User: I'd like to learn what improves an antibody Fv against an anti-sigma factor antagonist from Planctomycetota. These are the sequences.
Target: MSNEHGLIIEIDGAEQPLVRLRGEIDLRSSPMLRERLLDLVERRPQRVILDLSDVQYMDSSGVGTVVELKRRLDRAGAPIVLVGLQPRVRSVFEITKLDQFFKIVDTVEQAQQA
Starting Fv, heavy and light chains: VH: QVQLVQSGAEVKKPGSSVKVSCKASGGSIGLFHVSWVRQAPGQGLEWMGWILAKFDAENYAQKFQGRVIITADESSNTAYMELNSLKSEDTAVYYCAKQNTGLDLGDDEPDPDALNIWGQGTMVTVSS VL: DIVLTQTPLSLPVSLGDQASISCRSSQSLLDSKGNNYLHWYLQKPGQSPKLLIYKASNRFSGVPDRFSGSGSGTDFTLKISRVEAEDLGVYFCSQSLNILHRTFGAGTKLELK

Computed backbone of the complex, before any changes:
Amino acid sequence: MSNEHGLIIEIDGAEQPLVRLRGEIDLRSSPMLRERLLDLVERRPQRVILDLSDVQYMDSSGVGTVVELKRRLDRAGAPIVLVGLQPRVRSVFEITKLDQFFKIVDTVEQAQQA
Amino acid sequence: QVQLVQSGAEVKKPGSSVKVSCKASGGSIGLFHVSWVRQAPGQGLEWMGWILAKFDAENYAQKFQGRVIITADESSNTAYMELNSLKSEDTAVYYCAKQNTGLDLGDDEPDPDALNIWGQGTMVTVSS
Amino acid sequence: DIVLTQTPLSLPVSLGDQASISCRSSQSLLDSKGNNYLHWYLQKPGQSPKLLIYKASNRFSGVPDRFSGSGSGTDFTLKISRVEAEDLGVYFCSQSLNILHRTFGAGTKLELK
């Protein structure tokens, strides 16, 4: 669990981690988030669920961090699913037309069935 | 208005590679999707993949996965498509095409969600 | 893959005729916001494709009003009220519902009788 620059990160599980994020993902918090996600990728997970349901804000640095995670997981053959995009965050993905680039579902249960 | 200008025609041997360039003017190439579409002689249109360079986000049609590399250089405002391990059936005109995003549209501009600006095309001939 | 089936594949006309081209999608192209992600392009001989109609019924900038699009879901139509010589060429429908794999119809060649 990390809590820096208005972002809390909780990672549950080893082979199929559930990453719960809470707060804001911006220029201040993105570097710390990136470090945690790179460490996660190095552990060769089978699948990653990124739970964004408690993220109120994301800017372009946050989008770039999530895109980097997907690129690295794709190279490792591991799927990623995004969960629970709040309206402001969903709008950032829709404006860039990256909403179809990701698998996005409403709940963790849906992500686990994917 | 954005314009896309492509590199000139190429003649290649089977097994070689080709890299076609697509230079944008009137807009920043990193802020819109650039798709690559090809058309074999007398045939229809076949989508190959796209890039959104600001985020280094890219995707390829399954048919071309592993043989195509789509890149962009924001400093030169140029996108590239490289197709490797060329075969005679890769003989085609290759187009780059722009799709808008909210990053390159004005607040009141409609978004067609379509490939609304196309390059002039680059003929690539693969002959043994 | 979303398959688009155009009919007819060849449409011989005289100048001044009405023309009608059909595009049928294997899946609905209608989203929850009421948009149909079906577009029409014209490729004149020796030229790149040009966008005519976007989201089923919207004329792109500079497209004459003799062109109109209609339809929803899986069935779409492009109409030309009075064919002119500059309208000859190949018409393609295309879908953007799936931006990870865009697809095109096979084309309809509009040509003189």
């Amino acid at each position: 669990m990390s809590n820096e620059h208005g972002l809390i990160i909780e990672i549950d599980g080893a082979e199929q981690p559930l990453v719960r994020l809470r707060g804001e993902i911006d220029l201040r918090s993105s570097p710390m988030l990136r470090e945690r996600l790179l460490d996660l990728v190095e552990r060769r997970p089978q699948r990653v669920i990124l739970d964004l349901s408690d993220v109120q804000y994301m800017d372009s640095s946050g989008v770039g961090t999530v895109v980097e995670l997907k690129r690295r997981l794709d190279r490792a053959g591991a799927p990623i699913v995004l969960v629970g995009l709040q309206p402001r965050v969903r709008s950032v993905f829709e404006i860039t037309k990256l909403d179809q680039f990701f698998k996005i579902v409403d709940t963790v249960e849906q992500a686990q069935q994917a | 208005q954005v314009q896309l200008v492509q590199s000139g025609a190429e003649v290649k041997k089977p097994g070689s590679s080709v890299k076609v360039s697509c230079k944008a003017s009137g807009g920043s190439i990193g802020l819109f999707h650039v798709s690559w579409v090809r058309q074999a002689p007398g045939q229809g249109l076949e989508w190959m993949g796209w890039i959104l360079a600001k985020f280094d986000a890219e995707n390829y049609a399954q048919k071309f996965q592993g043989r195509v590399i789509i890149t962009a250089d924001e400093s030169s405002n140029t996108a590239y498509m490289e197709l490797n391990s060329l075969k005679s059936e890769d003989t085609a005109v290759y187009y780059c095409a722009k799709q808008n995003t909210g990053l390159d549209l004005g607040d009141d501009e409609p978004d067609p969600d379509a490939l609304n600006i196309w390059g002039q095309g680059t003929m690539v001939t693969v002959s043994s | 893959d979303i398959v688009l089936t155009q009919t007819p594949l060849s449409l011989p006309v005289s100048l001044g005729d009405q023309a009608s081209i059909s595009c049928r999608s294997s899946q609905s192209l209608l989203d929850s916001k009421g948009n149909n992600y079906l577009h029409w392009y014209l490729q004149k001989p020796g030229q790149s494709p040009k966008l005519l109609i976007y989201k089923a019924s919207n004329r792109f900038s500079g497209v004459p009003d003799r062109f109109s699009g209609s339809g929803s879901g899986t069935d779409f139509t492009l109409k030309i009220s009075r064919v002119e010589a500059e309208d000859l060429g190949v018409y393609f429908c295309s879908q953007s519902l799936n931006i990870l794999h865009r697809t095109f119809g096979a084309g309809t060649k509009l040509e003189l009788k």
Where does the antibody sit?

Reply: Residues are numbered sequentially along each chain. All the structures and effects we will discuss are computed by a structure prediction model, and no experiment has confirmed any of them.

The modelled site on the target combines a helical face (Ser60, Val63, Gly64, Val67, Arg71) with the stretch from Ile95 to Phe101. It is mostly greasy, with positive charge at Lys97 and Arg71. In the heavy chain, Trp50, Leu52 and Phe55 cover the nonpolar part, while Asp111 and Asp113 form salt bridges with target Lys97. Light-chain Leu97, Ile99 and Leu100 lie along target Gln100 and Phe101.

User: Heavy Ala57 is a small CDR-H2 residue resting on target Phe101. What does heavy A57I do to the starting design?

Reply: This mutation is predicted to be strongly deleterious, so the starting design remains the working design. Ile57 actually reaches more of the target, touching Val67, Leu98 and Phe101. On the light chain, though, Leu97 and Ile99 both lose their backbone hydrogen bonds to target Gln100. The likely reason is size: the bulkier side chain may gain local contact at the expense of the fit elsewhere.

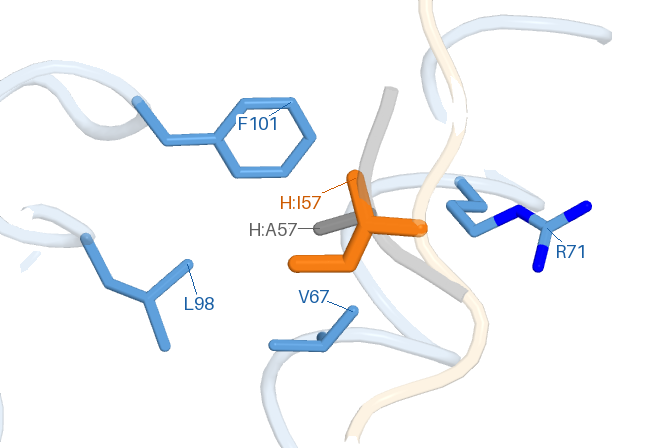
Heavy A57I near target Val67, Arg71, Leu98 and Phe101, with the old side chain in gray, the new one in orange and the target's residues in blue. In every panel, a dashed line is a polar contact in that particular model; the text counts only contacts that most of the models share.

User: What about heavy D111W in CDR-H3, where Asp111 pairs with target Lys97?

Reply: It is predicted to be deleterious, and the working design is unchanged. Trp111 lies against target Ile95 instead, and the salt bridge with Lys97 disappears. Heavy Phe55 also loses its contact with Thr96, and heavy Asn100 its backbone hydrogen bond to Lys97. Trading a negative charge for a neutral ring beside a lysine probably accounts for part of the loss.

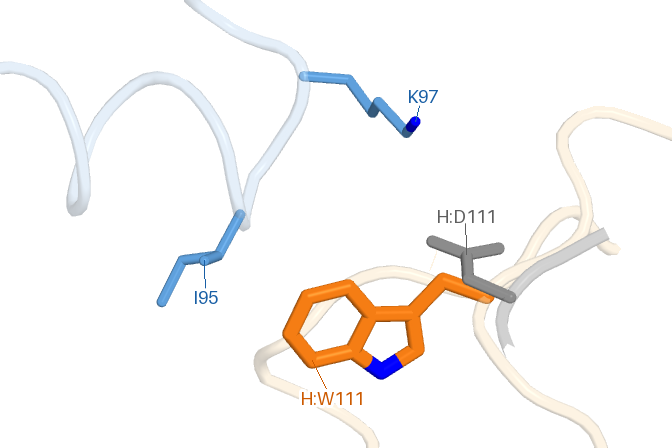
Heavy D111W beside target Ile95 and Lys97.

User: Next, a double mutant, heavy Q99Y/G102W. Gln99 has only marginal contact with target Lys97, while Gly102 shares a backbone-to-backbone hydrogen bond with target Ile95.

Reply: The pair is predicted to be strongly deleterious and is not kept. The model can't place this mutant reliably on the target, so there are no new contacts to interpret. Trp is far larger than Gly, and crowding at position 102 is a plausible cause, but the two mutations were made together and can't be judged separately here.

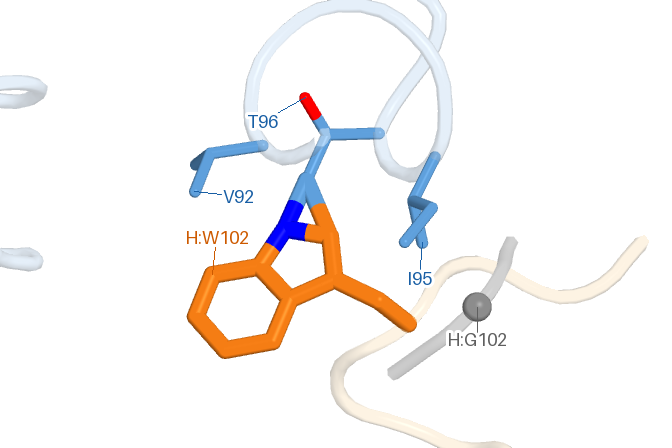
Heavy G102W shown with target Val92, Ile95 and Thr96.

User: And heavy W50Y/light N98T? Trp50 covers target Leu98 and Phe101, and light Asn98 just grazes Gln100.

Reply: Together they are predicted to be strongly deleterious, and the working design stays as it was. Again the mutant has no dependable placement. Tyr is smaller and more polar than Trp, so weaker cover over two nonpolar target residues may be to blame. That remains a guess, because light Asn98 changed too.

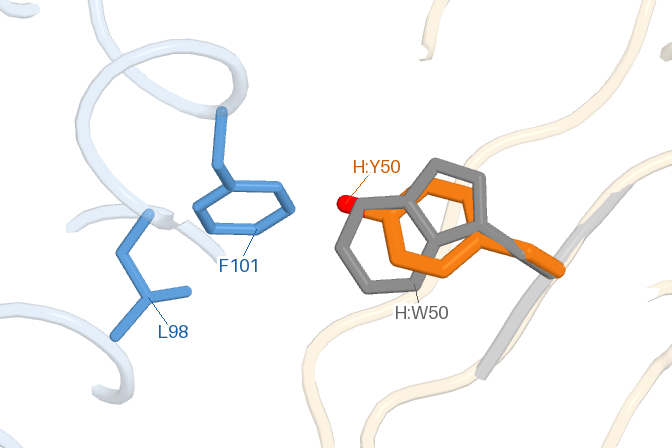
Heavy W50Y facing target Leu98 and Phe101.

User: Does heavy L52F, also in CDR-H2, change much? Leu52 sits on target Thr96 and Leu98.

Reply: It is predicted to be neutral, and the working design keeps Leu52. Phe52 touches the same two target residues, although light Leu97 loses its backbone hydrogen bond to Gln100. Both side chains are large and nonpolar, which may be why this spot tolerates either.

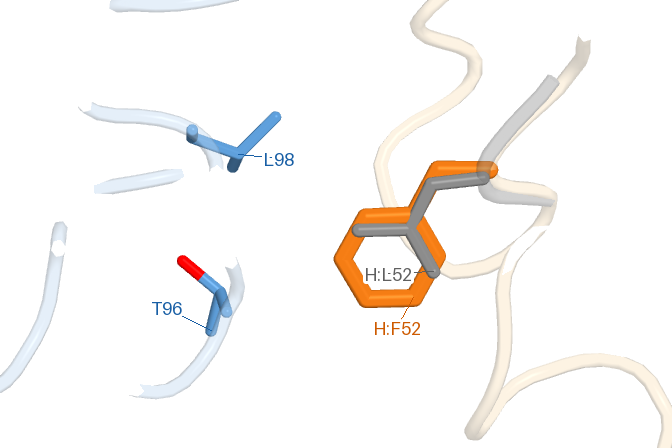
Heavy L52F over target Thr96 and Leu98.

User: Now heavy D111I/light I99P. Asp111 holds its salt bridge with target Lys97, and light Ile99 touches Lys97 and Gln100 while its backbone hydrogen-bonds to Gln100.

Reply: This double mutant is predicted to be strongly deleterious, so neither mutation is carried forward. Its position on the target is too uncertain to read contacts from. Ile cannot supply the negative charge that Asp111 offers Lys97, which probably hurts, but the share due to light I99P is unknown.

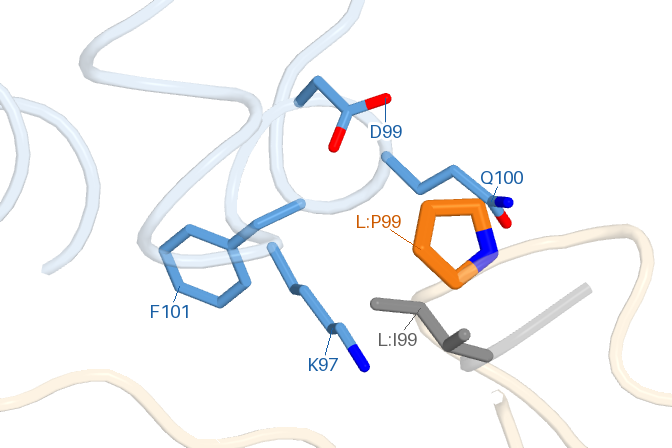
Light I99P, laid onto the earlier design's pose, near target Lys97, Asp99, Gln100 and Phe101.

User: What about light L97F in CDR-L3? The backbone of Leu97 hydrogen-bonds to target Gln100.

Reply: It is predicted to be beneficial, so Phe97 joins the working design. The contacts don't explain why: the backbone hydrogen bond to Gln100 is there before and after, and light Leu100 even loses its contact with target Phe101. We can note that an aromatic residue is favored here without claiming to know the reason.

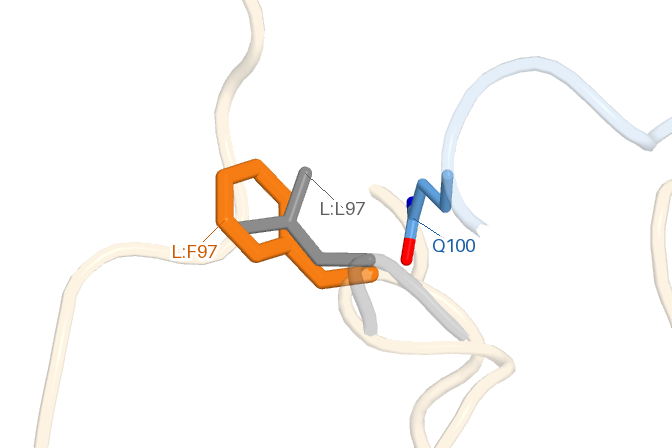
Light L97F beside target Gln100.

User: Building on Phe97, what does heavy G102F/light L100S do? Gly102 still has its backbone hydrogen bond with target Ile95, and light Leu100 now rests on Gln100 alone.

Reply: The combination is predicted to be strongly deleterious, and the working design holds. No reliable arrangement emerges from the model. One change adds bulk at a glycine and the other swaps a greasy side chain for a small polar one. Either could do harm, and this mutant can't tell us which does.

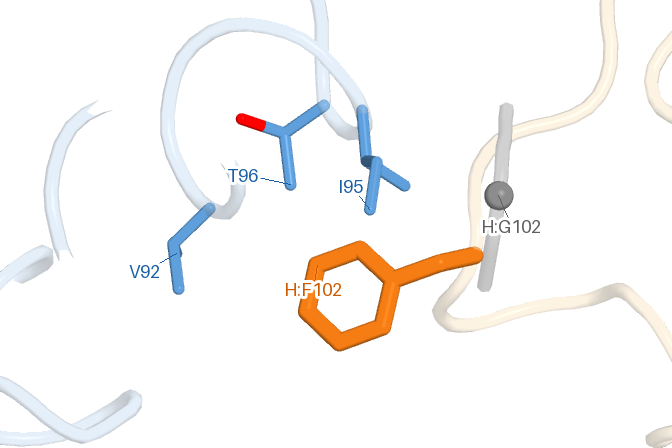
Heavy G102F near target Val92, Ile95 and Thr96.

User: Heavy L103T alters one CDR-H3 residue that lies against target Thr96. How does it fare?

Reply: It is predicted to be strongly deleterious, and Leu103 stays. The mutant's placement is unreliable, so its contacts give no direct explanation. Thr is smaller and more polar than Leu, which suggests that nonpolar bulk matters at this position.

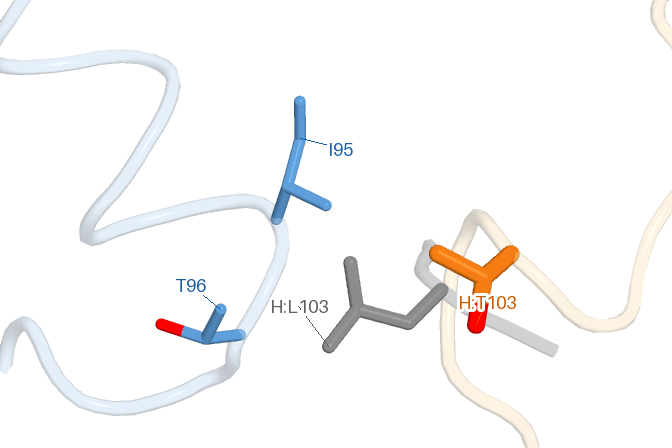
Heavy L103T, laid onto the earlier design's pose, beside target Ile95 and Thr96.

User: Would a much smaller change at the glycine behave differently, say heavy G102S alone?

Reply: Even this mutation is predicted to be strongly deleterious, and Gly102 remains. The backbone hydrogen bond with target Ile95 survives, and Ser102 adds contact with the same residue. Other heavy-chain contacts vanish: His33 with Lys97, Trp50 with Leu98, and Asp56 with Arg71. Because Ser is small, the result hints that there is little room for any side chain here.

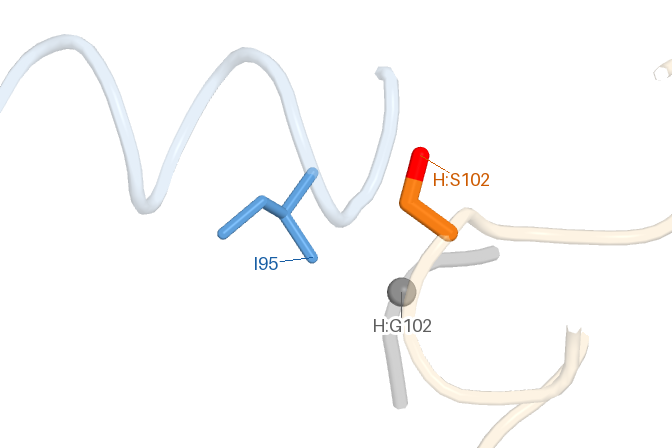
Heavy G102S against target Ile95.

User: Next door is heavy Thr101, which touches target Thr96. What does heavy T101W do?

Reply: It is predicted to be strongly deleterious, leaving the working design as it was. The model finds no trustworthy position for this mutant. Trp is much larger than Thr, so a clash of size is the simplest inference.

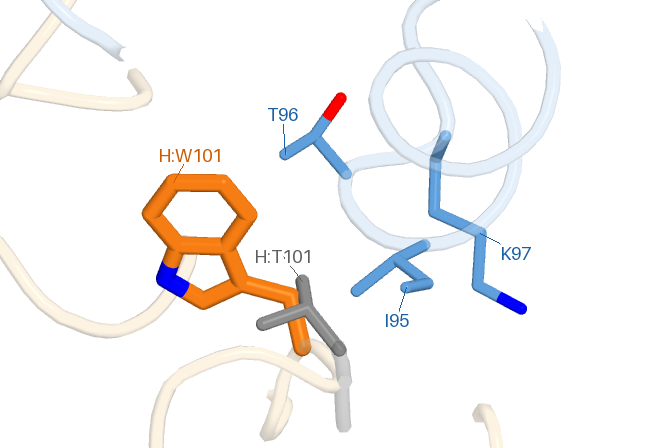
Heavy T101W near target Ile95, Thr96 and Lys97.

User: And light L100F, which enlarges a residue resting on target Gln100?

Reply: This one is predicted to be strongly deleterious, so Leu100 stays. Phe100 touches both Gln100 and Phe101, and heavy Glu58 gains a salt bridge with target Arg71. Yet light Phe97 and Ile99 both lose their backbone hydrogen bonds to Gln100. As with heavy A57I, extra bulk may buy local contact while disturbing the surrounding fit.

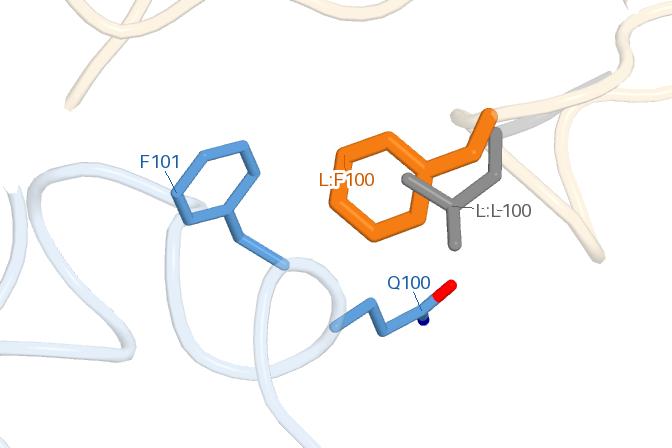
Light L100F with target Gln100 and Phe101.

User: Heavy Gln99 appeared earlier in a double mutant. What does heavy Q99V do by itself?

Reply: It is predicted to be beneficial, and Val99 enters the working design beside light Phe97. Gln99 made only slight contact with target Lys97, whereas Val99 rests firmly on it. A compact nonpolar side chain probably suits the carbon chain of the lysine, while the nearby aspartates answer its charge.

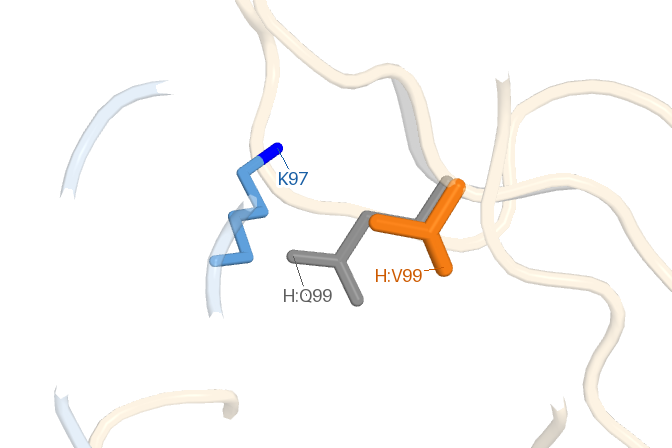
Heavy Q99V against target Lys97.

User: What about the double mutant heavy D56G/light S96G? In the working design Asp56 forms a salt bridge with target Arg71, and light Ser96 has slight contact with Gln100.

Reply: The pair is predicted to be beneficial, and both glycines are carried forward. The contacts would not have suggested it: the salt bridge goes, Gly56 only skims Val67 and Arg71, Gly96 has no lasting contact with the target, and heavy Phe55 loses Gly64. The salt bridge is evidently not essential in this setting, but which glycine helps, and how, remains open.

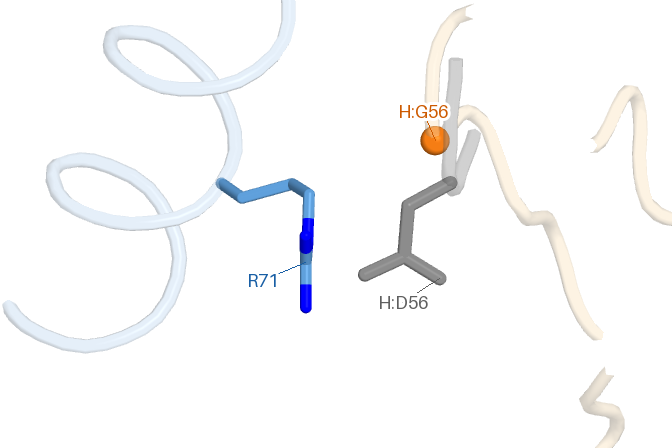
Heavy D56G near target Arg71.

User: With those in place, what does light F97L/N98S do? It restores the original Leu97 and also changes Asn98, which grazes target Gln100.

Reply: It is predicted to be deleterious, so Phe97 and Asn98 stay. Leu97 loses the backbone hydrogen bond to Gln100, and Ser98 touches that residue as lightly as Asn98 did. Heavy Leu103 gains Ile95 and light Leu100 gains Phe101, but heavy His33 loses Lys97, Trp50 loses Leu98 and Leu52 loses Thr96. The result agrees with the earlier preference for Phe97, though N98S may contribute.

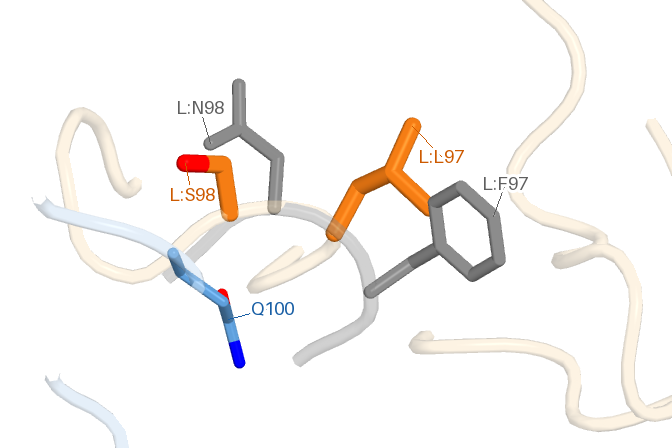
Light F97L/N98S beside target Gln100.

User: Which design comes out best overall?

Reply: The best is the working design carrying heavy D56G/Q99V and light S96G/L97F. Taken together, these mutations are predicted to be strongly beneficial relative to the start, and the model is confident of the interface.
Final Fv, heavy and light chains: VH: QVQLVQSGAEVKKPGSSVKVSCKASGGSIGLFHVSWVRQAPGQGLEWMGWILAKFGAENYAQKFQGRVIITADESSNTAYMELNSLKSEDTAVYYCAKVNTGLDLGDDEPDPDALNIWGQGTMVTVSS VL: DIVLTQTPLSLPVSLGDQASISCRSSQSLLDSKGNNYLHWYLQKPGQSPKLLIYKASNRFSGVPDRFSGSGSGTDFTLKISRVEAEDLGVYFCSQGFNILHRTFGAGTKLELK

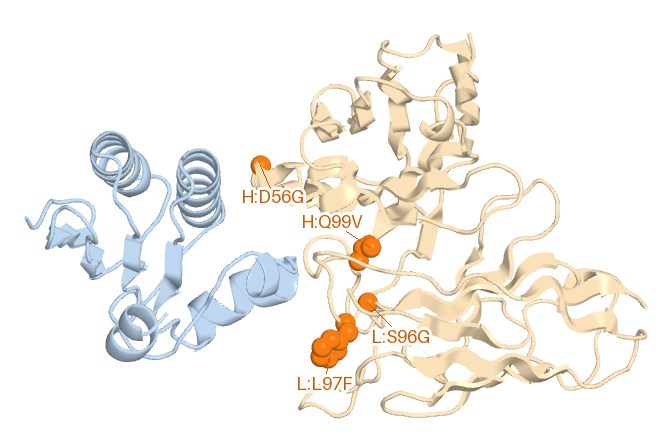
The whole final complex, with the target in pale blue, the binder in pale orange and the side chains that differ from the start as orange spheres.

User: So what does this target want from a binder?

Reply: The predictions favor a broad nonpolar surface with negative charge placed at target Lys97. In the heavy chain, keep large nonpolar residues at 50, 52 and 103. Leu and Phe are interchangeable at 52, Thr fails at 103, and the case for Trp50 over Tyr is less certain because light Asn98 changed with it. Phe55 covers the helical face throughout but was never varied.

Around Lys97, Val99 is favored over Gln, and Asp111 is worth keeping: D111W alone is predicted to be deleterious. Asp113 makes the same kind of salt bridge but was not tested. The Arg71 salt bridge seems dispensable, at least when heavy D56G comes with light S96G.

In the light chain, Phe97 is favored, Leu100 should not grow to Phe, and Ile99 holds useful contacts, though its only test was in a double mutant.

Above all, avoid bulk where the fit looks tight. Gly102 should stay glycine, since even Ser is costly, and Ala57 and Thr101 should stay small. Heavy A57I and light L100F teach the broader lesson: more contact at one residue does not guarantee a better predicted interface.